# Designing a minibinder against type-4 uracil-DNA glycosylase

The target is a bacterial type-4 uracil-DNA glycosylase.

Target sequence: MKIEAVPLDELSQQVAACHACSLCEGRTNTVFGEGDPHAGIMLIGEAPGRYEDLRGRPFVGAAGKLLDELLWYAHLRREEVFIANVLKCRPPSNRNPSASEIEACAPFLRTQVQTISPWLLITMGNFATQFILKTDMGVSHLRGTVRQTGRFLVAPVYHPAAALHDPTRMETLVADFERIGRFVHDRMTQE

Starting binder sequence: QKYNFKSKKEMWSFLFEAYEKSPESYKEILEKLKKQYNVDVDVEELEERGPYIAYKLFWKALKQ

This is the structural model for those sequences.
């Protein structure tokens, strides 16, 4: 298995030109990810939605606006982290990705993680959490913890989209991001 | 105009919809809720932080 660090700008060009799965036929733009190329913390979602597809940027729709407030509770700014999805192209009607789409696209995320080399991954929702932790356990059972997989720490949380119409889910997300913020602060002051 | 909210979900949806629409629309709603609930708050600070903090503040005020 070959996993080599590749400059992020070179990888971004590869993503923009990718036709490895049929999602390229329906996309307007690929959504590579965005943030500090040397971030210690990466946030990982599932796939681009409508506004992300149109603008070529991650988390710029309704769920992205909630993510901005959640980052505030963790004392993090977008420019300090790196935000990416497992998929770089929007599935039609925002359906769940197929196994073949994941297999074709996931190497880009693995290369991003290798190149950026974060110490913490915040996984948002079932799909990202199950992909990173290699488990079929749901995010509802895993959120609120910090787990290790390989050399990375993983903090699963609900996807911000789950809170769009559910203030109880938003309350849970805020509490989780506050806890993550305290964890990050404590770790950084120890080092 | 008076704003009546029967549930947390109703207030959350209202505030988030206003927030999504535009900064001007959101600020206008925050000013009206501040006046209606007689809350001593800096509306510009609430606008900058996002809809959850406003939701918590006004739901608490509604229940008083």
């Amino acid at each position: 298995m070959k996993i080599e660090a590749v400059p992020l700008d070179e990888l971004s060009q590869q993503v923009a030109a990718c036709h490895a799965c049929s999602l390229c036929e329906g996309r307007t733009n690929t959504v590579f990810g965005e943030g500090d190329p040397h971030a210690g913390i990466m946030l990982i979602g599932e796939a681009p939605g409508r506004y992300e597809d149109l603008r070529g940027r991650p988390f710029v729709g309704a769920a992205g606006k909630l993510l901005d407030e959640l980052l505030w509770y963790a004392h993090l700014r977008r420019e300090e982290v790196f935000i990416a999805n497992v998929l770089k192209c929007r599935p039609p009607s925002n359906r769940n990705p197929s196994a073949s789409e994941i297999e074709a696209c996931a190497p880009f995320l693995r290369t991003q993680v290798q190149t950026i080399s974060p110490w913490l991954l915040i996984t948002m929702g079932n799909f990202a959490t199950q992909f990173i932790l290699k488990t079929d356990m749901g995010v509802s059972h895993l959120r609120g913890t910090v787990r290790q997989t390989g050399r990375f720490l993983v903090a699963p949380v609900y996807h911000p989209a789950a809170a769009l119409h559910d203030p109880t889910r938003m309350e849970t997300l805020v509490a989780d991001f506050e806890r993550i913020g305290r964890f990050v602060h404590d770790r950084m002051t120890q080092e | 105009q008076k704003y009546n909210f029967k549930s947390k979900k109703e207030m959350w949806s209202f505030l988030f919809e206003a927030y999504e629409k535009s900064p001007e629309s959101y600020k206008e709603i925050l000013e009206k809720l501040k006046k209606q609930y007689n809350v001593d708050v800096d509306v510009e600070e609430l606008e900058e932080r996002g809809p959850y903090i406003a939701y918590k503040l006004f739901w608490k005020a509604l229940k008083q």

Every structure and binding outcome here is a computed prediction, not a measurement.

## 1. Position 12

What happens if we change the binder's tryptophan 12 to tyrosine, in helix 1?

Prediction: The calculation strongly disfavors this candidate. Trp12 lies against the target's Leu66, His165, Pro167 and Met170 and hydrogen-bonds to the backbone of Ala163 and Leu164. Tyrosine adds contact with Asp166 but loses Leu66 and the Leu164 bond, suggesting that the smaller ring cannot span the site. The binder's Lys8 and Tyr55 also lose their bonds to target Glu171.

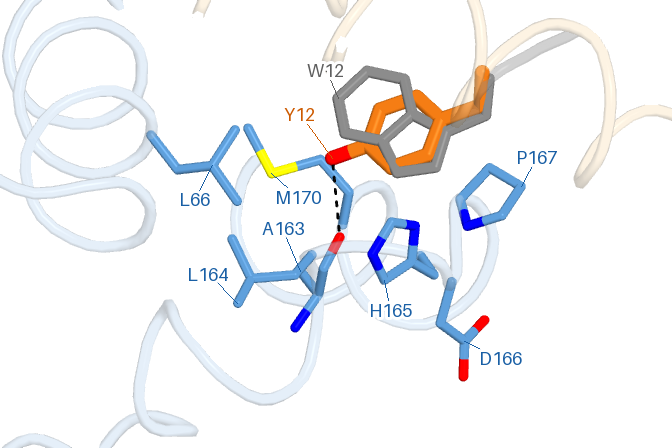
Tryptophan 12 (gray) to tyrosine (orange), with target residues in blue, including Leu66, Ala163, Leu164 and Pro167. Only one of the repeated predictions is pictured each time, with dashes for its possible hydrogen bonds; the description keeps to bonds found in a majority of the models.

## 2. Positions 49 and 53

How about arginine 49 to leucine in helix 3, with isoleucine 53 to asparagine in helix 4?

Prediction: The pair is disfavored against the starting design. Leu49 still touches target Trp72, and Asn53 adds hydrogen bonds to target Glu69 and Tyr73, but binder Tyr55 loses its bond to target Glu171. Neither change can be blamed alone.

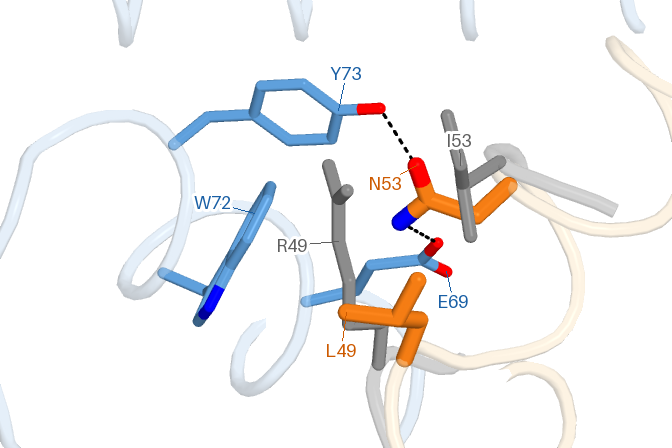
Arginine 49 to leucine and isoleucine 53 to asparagine, beside target Glu69, Trp72 and Tyr73.

## 3. Position 53

What does isoleucine 53 to alanine do by itself?

Prediction: It brings a predicted gain and becomes the running best. Both residues hydrogen-bond to target Glu69 through their backbone, so the contacts do not explain the difference. A small side chain may simply fit more easily.

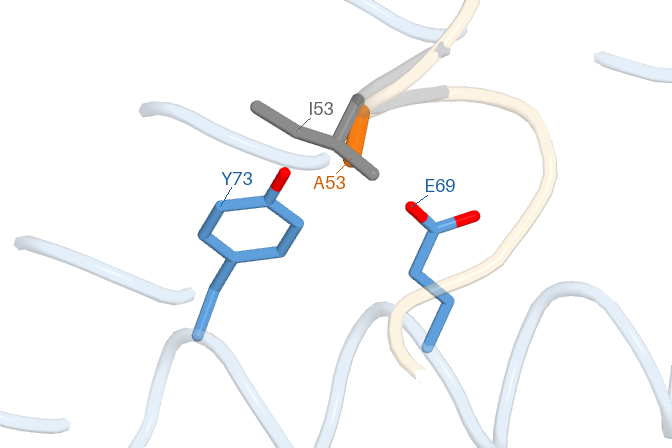
Isoleucine 53 to alanine, with target Glu69 and Tyr73.

## 4. Positions 52 and 55

In helix 4, what follows from tyrosine 52 to leucine plus tyrosine 55 to phenylalanine?

Prediction: A large predicted loss follows. In the running best, Tyr52 nestles among the target's Tyr73, Met170, Glu171 and Val174, while binder Tyr55 touches target Pro167 and hydrogen-bonds to Glu171. With both replaced, the binder cannot be placed reliably.

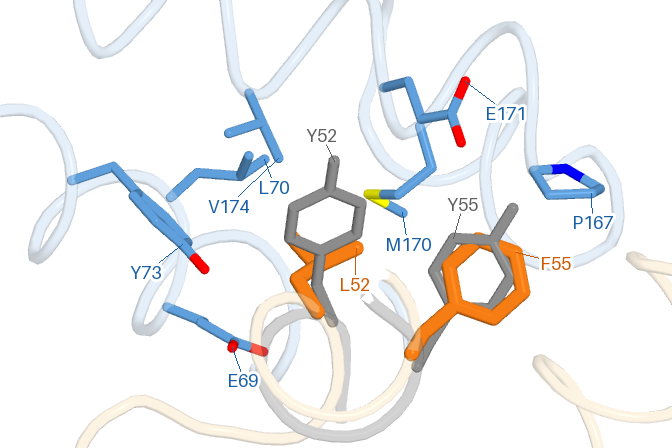
Tyrosine 52 to leucine and tyrosine 55 to phenylalanine, near target Tyr73, Pro167, Met170 and Glu171.

## 5. Position 52

And tyrosine 52 to glutamine alone?

Prediction: This is strongly disfavored. The binder's placement is again uncertain, so no new contacts can be trusted. A flexible, polar amide probably cannot replace a broad ring against the target's largely hydrophobic Tyr73, Met170 and Val174.

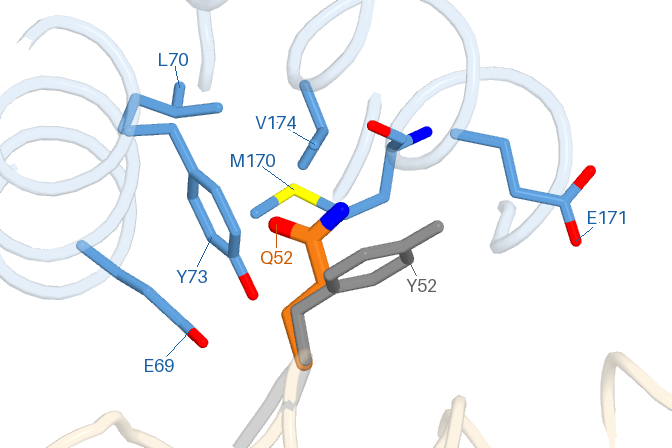
Tyrosine 52 to glutamine, overlaid on the earlier design's pose, near target Tyr73, Met170, Glu171 and Val174.

## 6. Position 53

Does alanine 53 to serine make a difference?

Prediction: The result is essentially unchanged, and Ala53 stays. Serine keeps the backbone bond and adds hydrogen bonds to target Glu69 and Tyr73. These may only repay the cost of taking polar groups out of water.

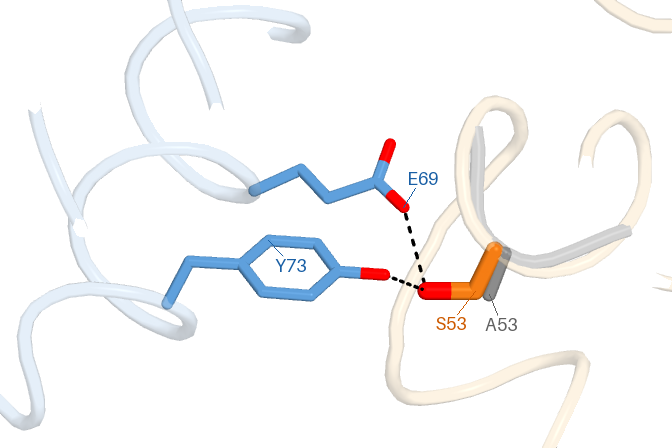
Alanine 53 to serine, with target Glu69 and Tyr73.

## 7. Position 49

What should we expect from arginine 49 to serine?

Prediction: The calculation disfavors it. Arg49 rests against target Trp72, whereas serine only grazes target Glu69. Arginine's length and flat, charged tip suit an aromatic neighbor, and serine is probably too short to reach.

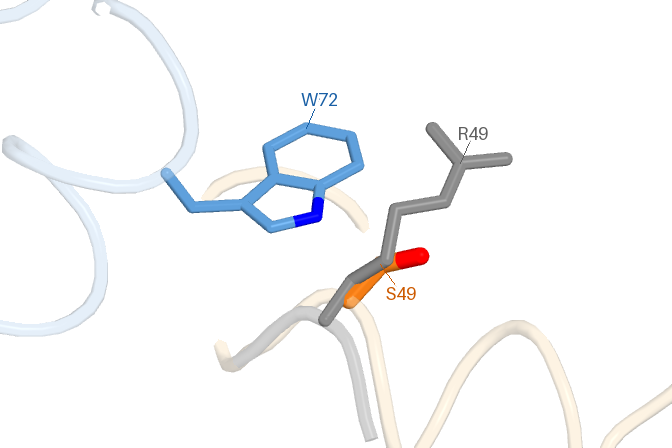
Arginine 49 to serine, beside target Trp72.

## 8. Positions 16 and 20

Back in helix 1, how do phenylalanine 16 to valine and glutamate 20 to methionine fare together?

Prediction: They are favored, and both join Ala53 in the running best. Phe16 covers the target's Ala62, Leu66 and Leu164, while valine merely brushes Leu164. Meanwhile, binder Met20 settles against target Ala62, Lys65 and Leu66, where glutamate hardly reaches the first two. The binder's Trp12 also gains contact with target Asp166, and its Pro51 with target Leu66. Methionine seems to take over part of the ring's hydrophobic role, though the credit cannot be divided.

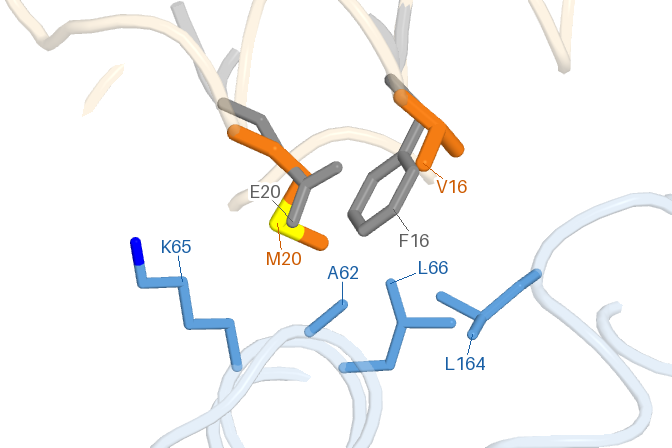
Phenylalanine 16 to valine and glutamate 20 to methionine, with target Ala62, Lys65, Leu66 and Leu164.

## 9. Position 55

What if tyrosine 55 to phenylalanine comes alone?

Prediction: It is neither favored nor disfavored, so Tyr55 remains. The ring still meets target Pro167, and the lost hydrogen bond to target Glu171 appears dispensable. This points to Leu52 as the likelier problem in candidate 4.

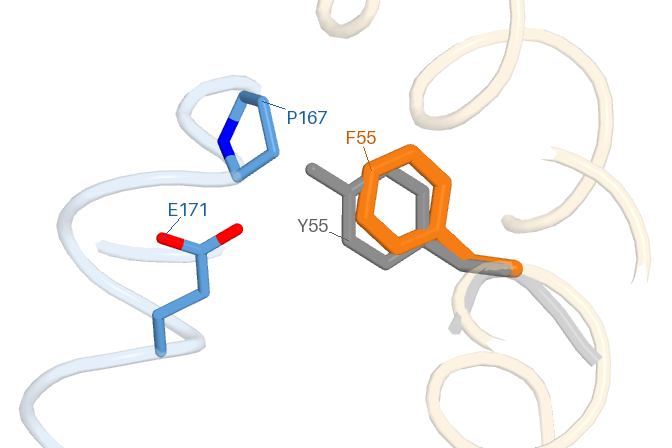
Tyrosine 55 to phenylalanine, near target Pro167 and Glu171.

## 10. Positions 49 and 51

Where does arginine 49 to lysine lead when combined with proline 51 to asparagine, in helix 4?

Prediction: It leads to a large predicted loss. Lys49 leaves target Trp72 without finding a stable partner, and Asn51 trades contact with target Leu66 for a backbone bond to Glu69. The salt bridge from binder Lys8 to target Glu171 also goes. Arginine's shape, proline's rigidity or both may matter.

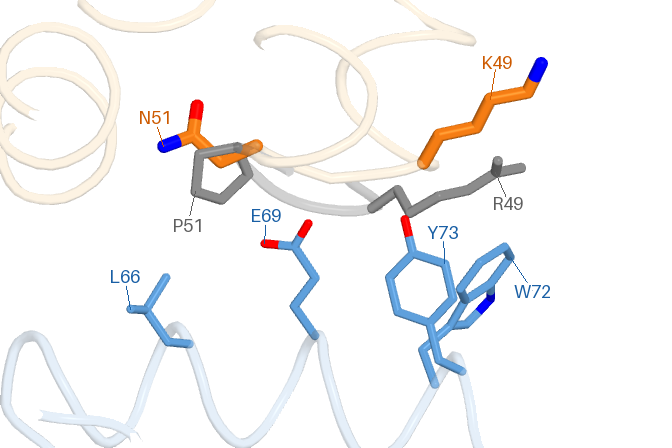
Arginine 49 to lysine and proline 51 to asparagine, with target Leu66, Glu69 and Trp72.

## 11. Positions 50 and 52

What about glycine 50 to arginine, in the loop before helix 4, with tyrosine 52 to leucine?

Prediction: The combination is heavily disfavored. Where glycine only skims target Glu69, Arg50 forms a salt bridge with it and touches target Trp72 and Tyr73. Leu52, however, keeps only target Glu171 and Val174, losing Tyr73, Met170 and the backbone bond to Glu69. The missing ring is a plausible cause, although the loop change may also contribute.

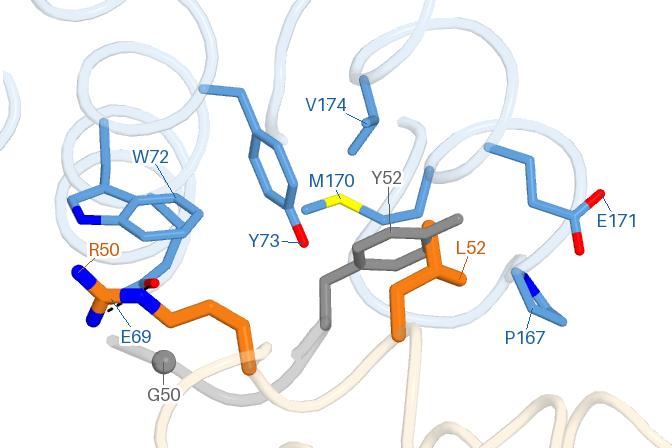
Glycine 50 to arginine and tyrosine 52 to leucine, near target Glu69, Trp72, Tyr73 and Met170.

## 12. Positions 12 and 50

How does the binder respond to tryptophan 12 to methionine with glycine 50 to tyrosine?

Prediction: The predicted loss is large. Met12, lacking tryptophan's ring and hydrogen-bond donor, retains only target Pro167. Tyr50 reaches the target's Leu66, Glu69 and Leu164, but the binder shifts and its Met20 leaves target Lys65 and Leu66. Either change could be responsible.

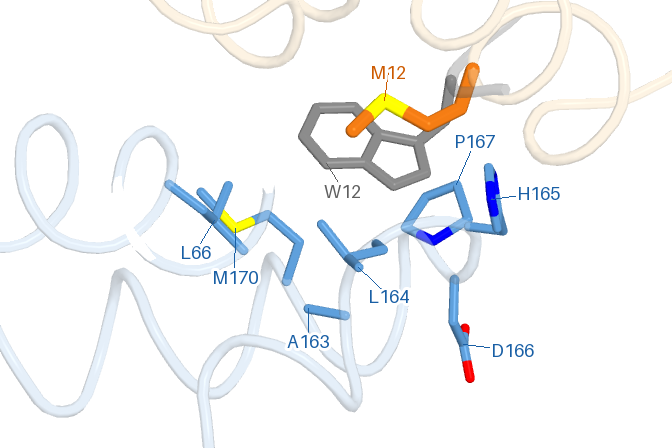
Tryptophan 12 to methionine, with target Leu66, Leu164, Pro167 and Met170.

## 13. Position 51

What comes of proline 51 to tyrosine?

Prediction: This candidate is disfavored. Tyrosine keeps proline's contact with target Leu66, adds Lys65, and forms hydrogen bonds to Glu69 and the backbone of Ala62. Yet binder Met20 loses target Lys65 and Leu66, and binder Lys8 loses its salt bridge. The ring may compete with methionine for the same surface.

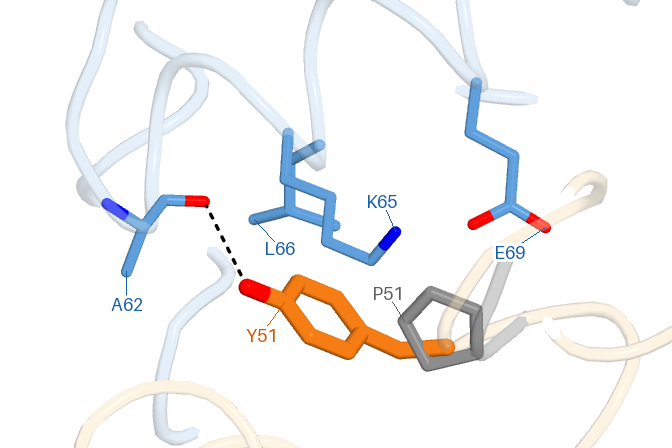
Proline 51 to tyrosine, beside target Ala62, Lys65, Leu66 and Glu69.

## 14. Position 55

How does tyrosine 55 to valine compare with the running best?

Prediction: It gives a predicted loss. Valine holds neither Pro167 nor Glu171 of the target, and binder Pro51 slips off target Leu66. Since phenylalanine is tolerated, the ring's reach is probably what counts.

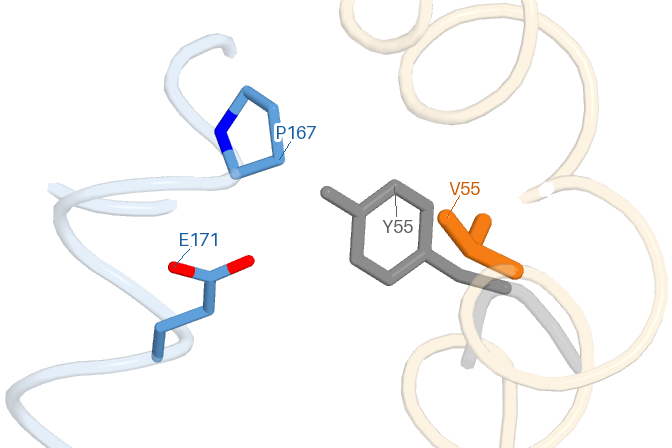
Tyrosine 55 to valine, near target Pro167 and Glu171.

## 15. Position 50

What is the effect of glycine 50 to histidine?

Prediction: The calculation strongly disfavors it. Histidine makes fuller contact with target Glu69 and reaches Lys65 and Leu66, while binder Arg49 gains a salt bridge to target Glu69. However, the binder's Lys9, Trp12 and Met20 lose target Pro167, Asp166 and Leu66, respectively. Bulk here may unsettle helix 1, or the loop may need glycine's backbone freedom.

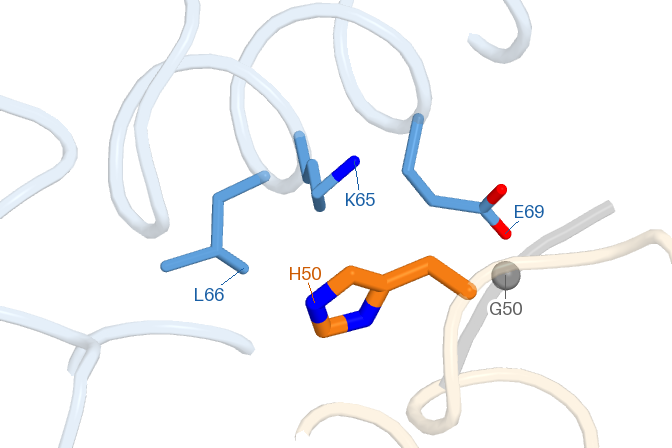
Glycine 50 to histidine, with target Lys65, Leu66 and Glu69.

## What this target wants

The overall best is candidate 8, which carries Val16, Met20 and Ala53. It is favored over the start, and its interface is predicted with confidence.

Final binder sequence: QKYNFKSKKEMWSFLVEAYMKSPESYKEILEKLKKQYNVDVDVEELEERGPYAAYKLFWKALKQ

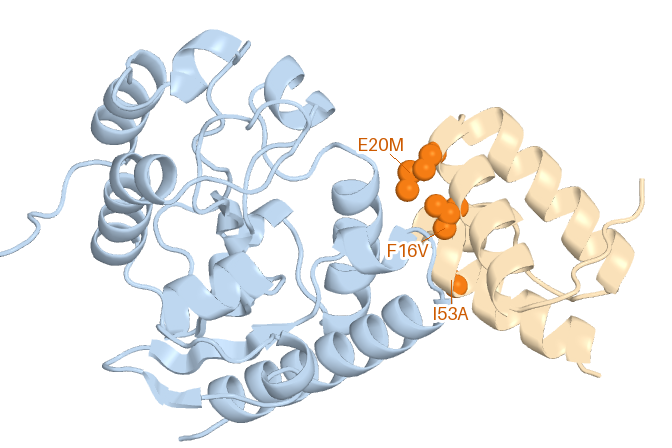
The final complex, with the target pale blue, the binder pale orange and side chains that differ from the start as orange spheres.

The predictions favor two aromatic anchors on the binder: Trp12, bonded to the target's backbone at Ala163 and Leu164, and Tyr52, set against target Tyr73, Met170 and Val174. In support, they favor arginine at 49 for target Trp72, tyrosine or phenylalanine at 55 for target Pro167, and a small residue at 53. Val16 and Met20 are favored as a pair, with methionine covering target Ala62, Lys65 and Leu66.

They disfavor shrinking the anchors or putting bulky residues in place of the binder's Gly50 and Pro51. Extra hydrogen bonds alone bring no predicted gain at position 53, and new contacts around the loop tend to cost existing ones on helix 1.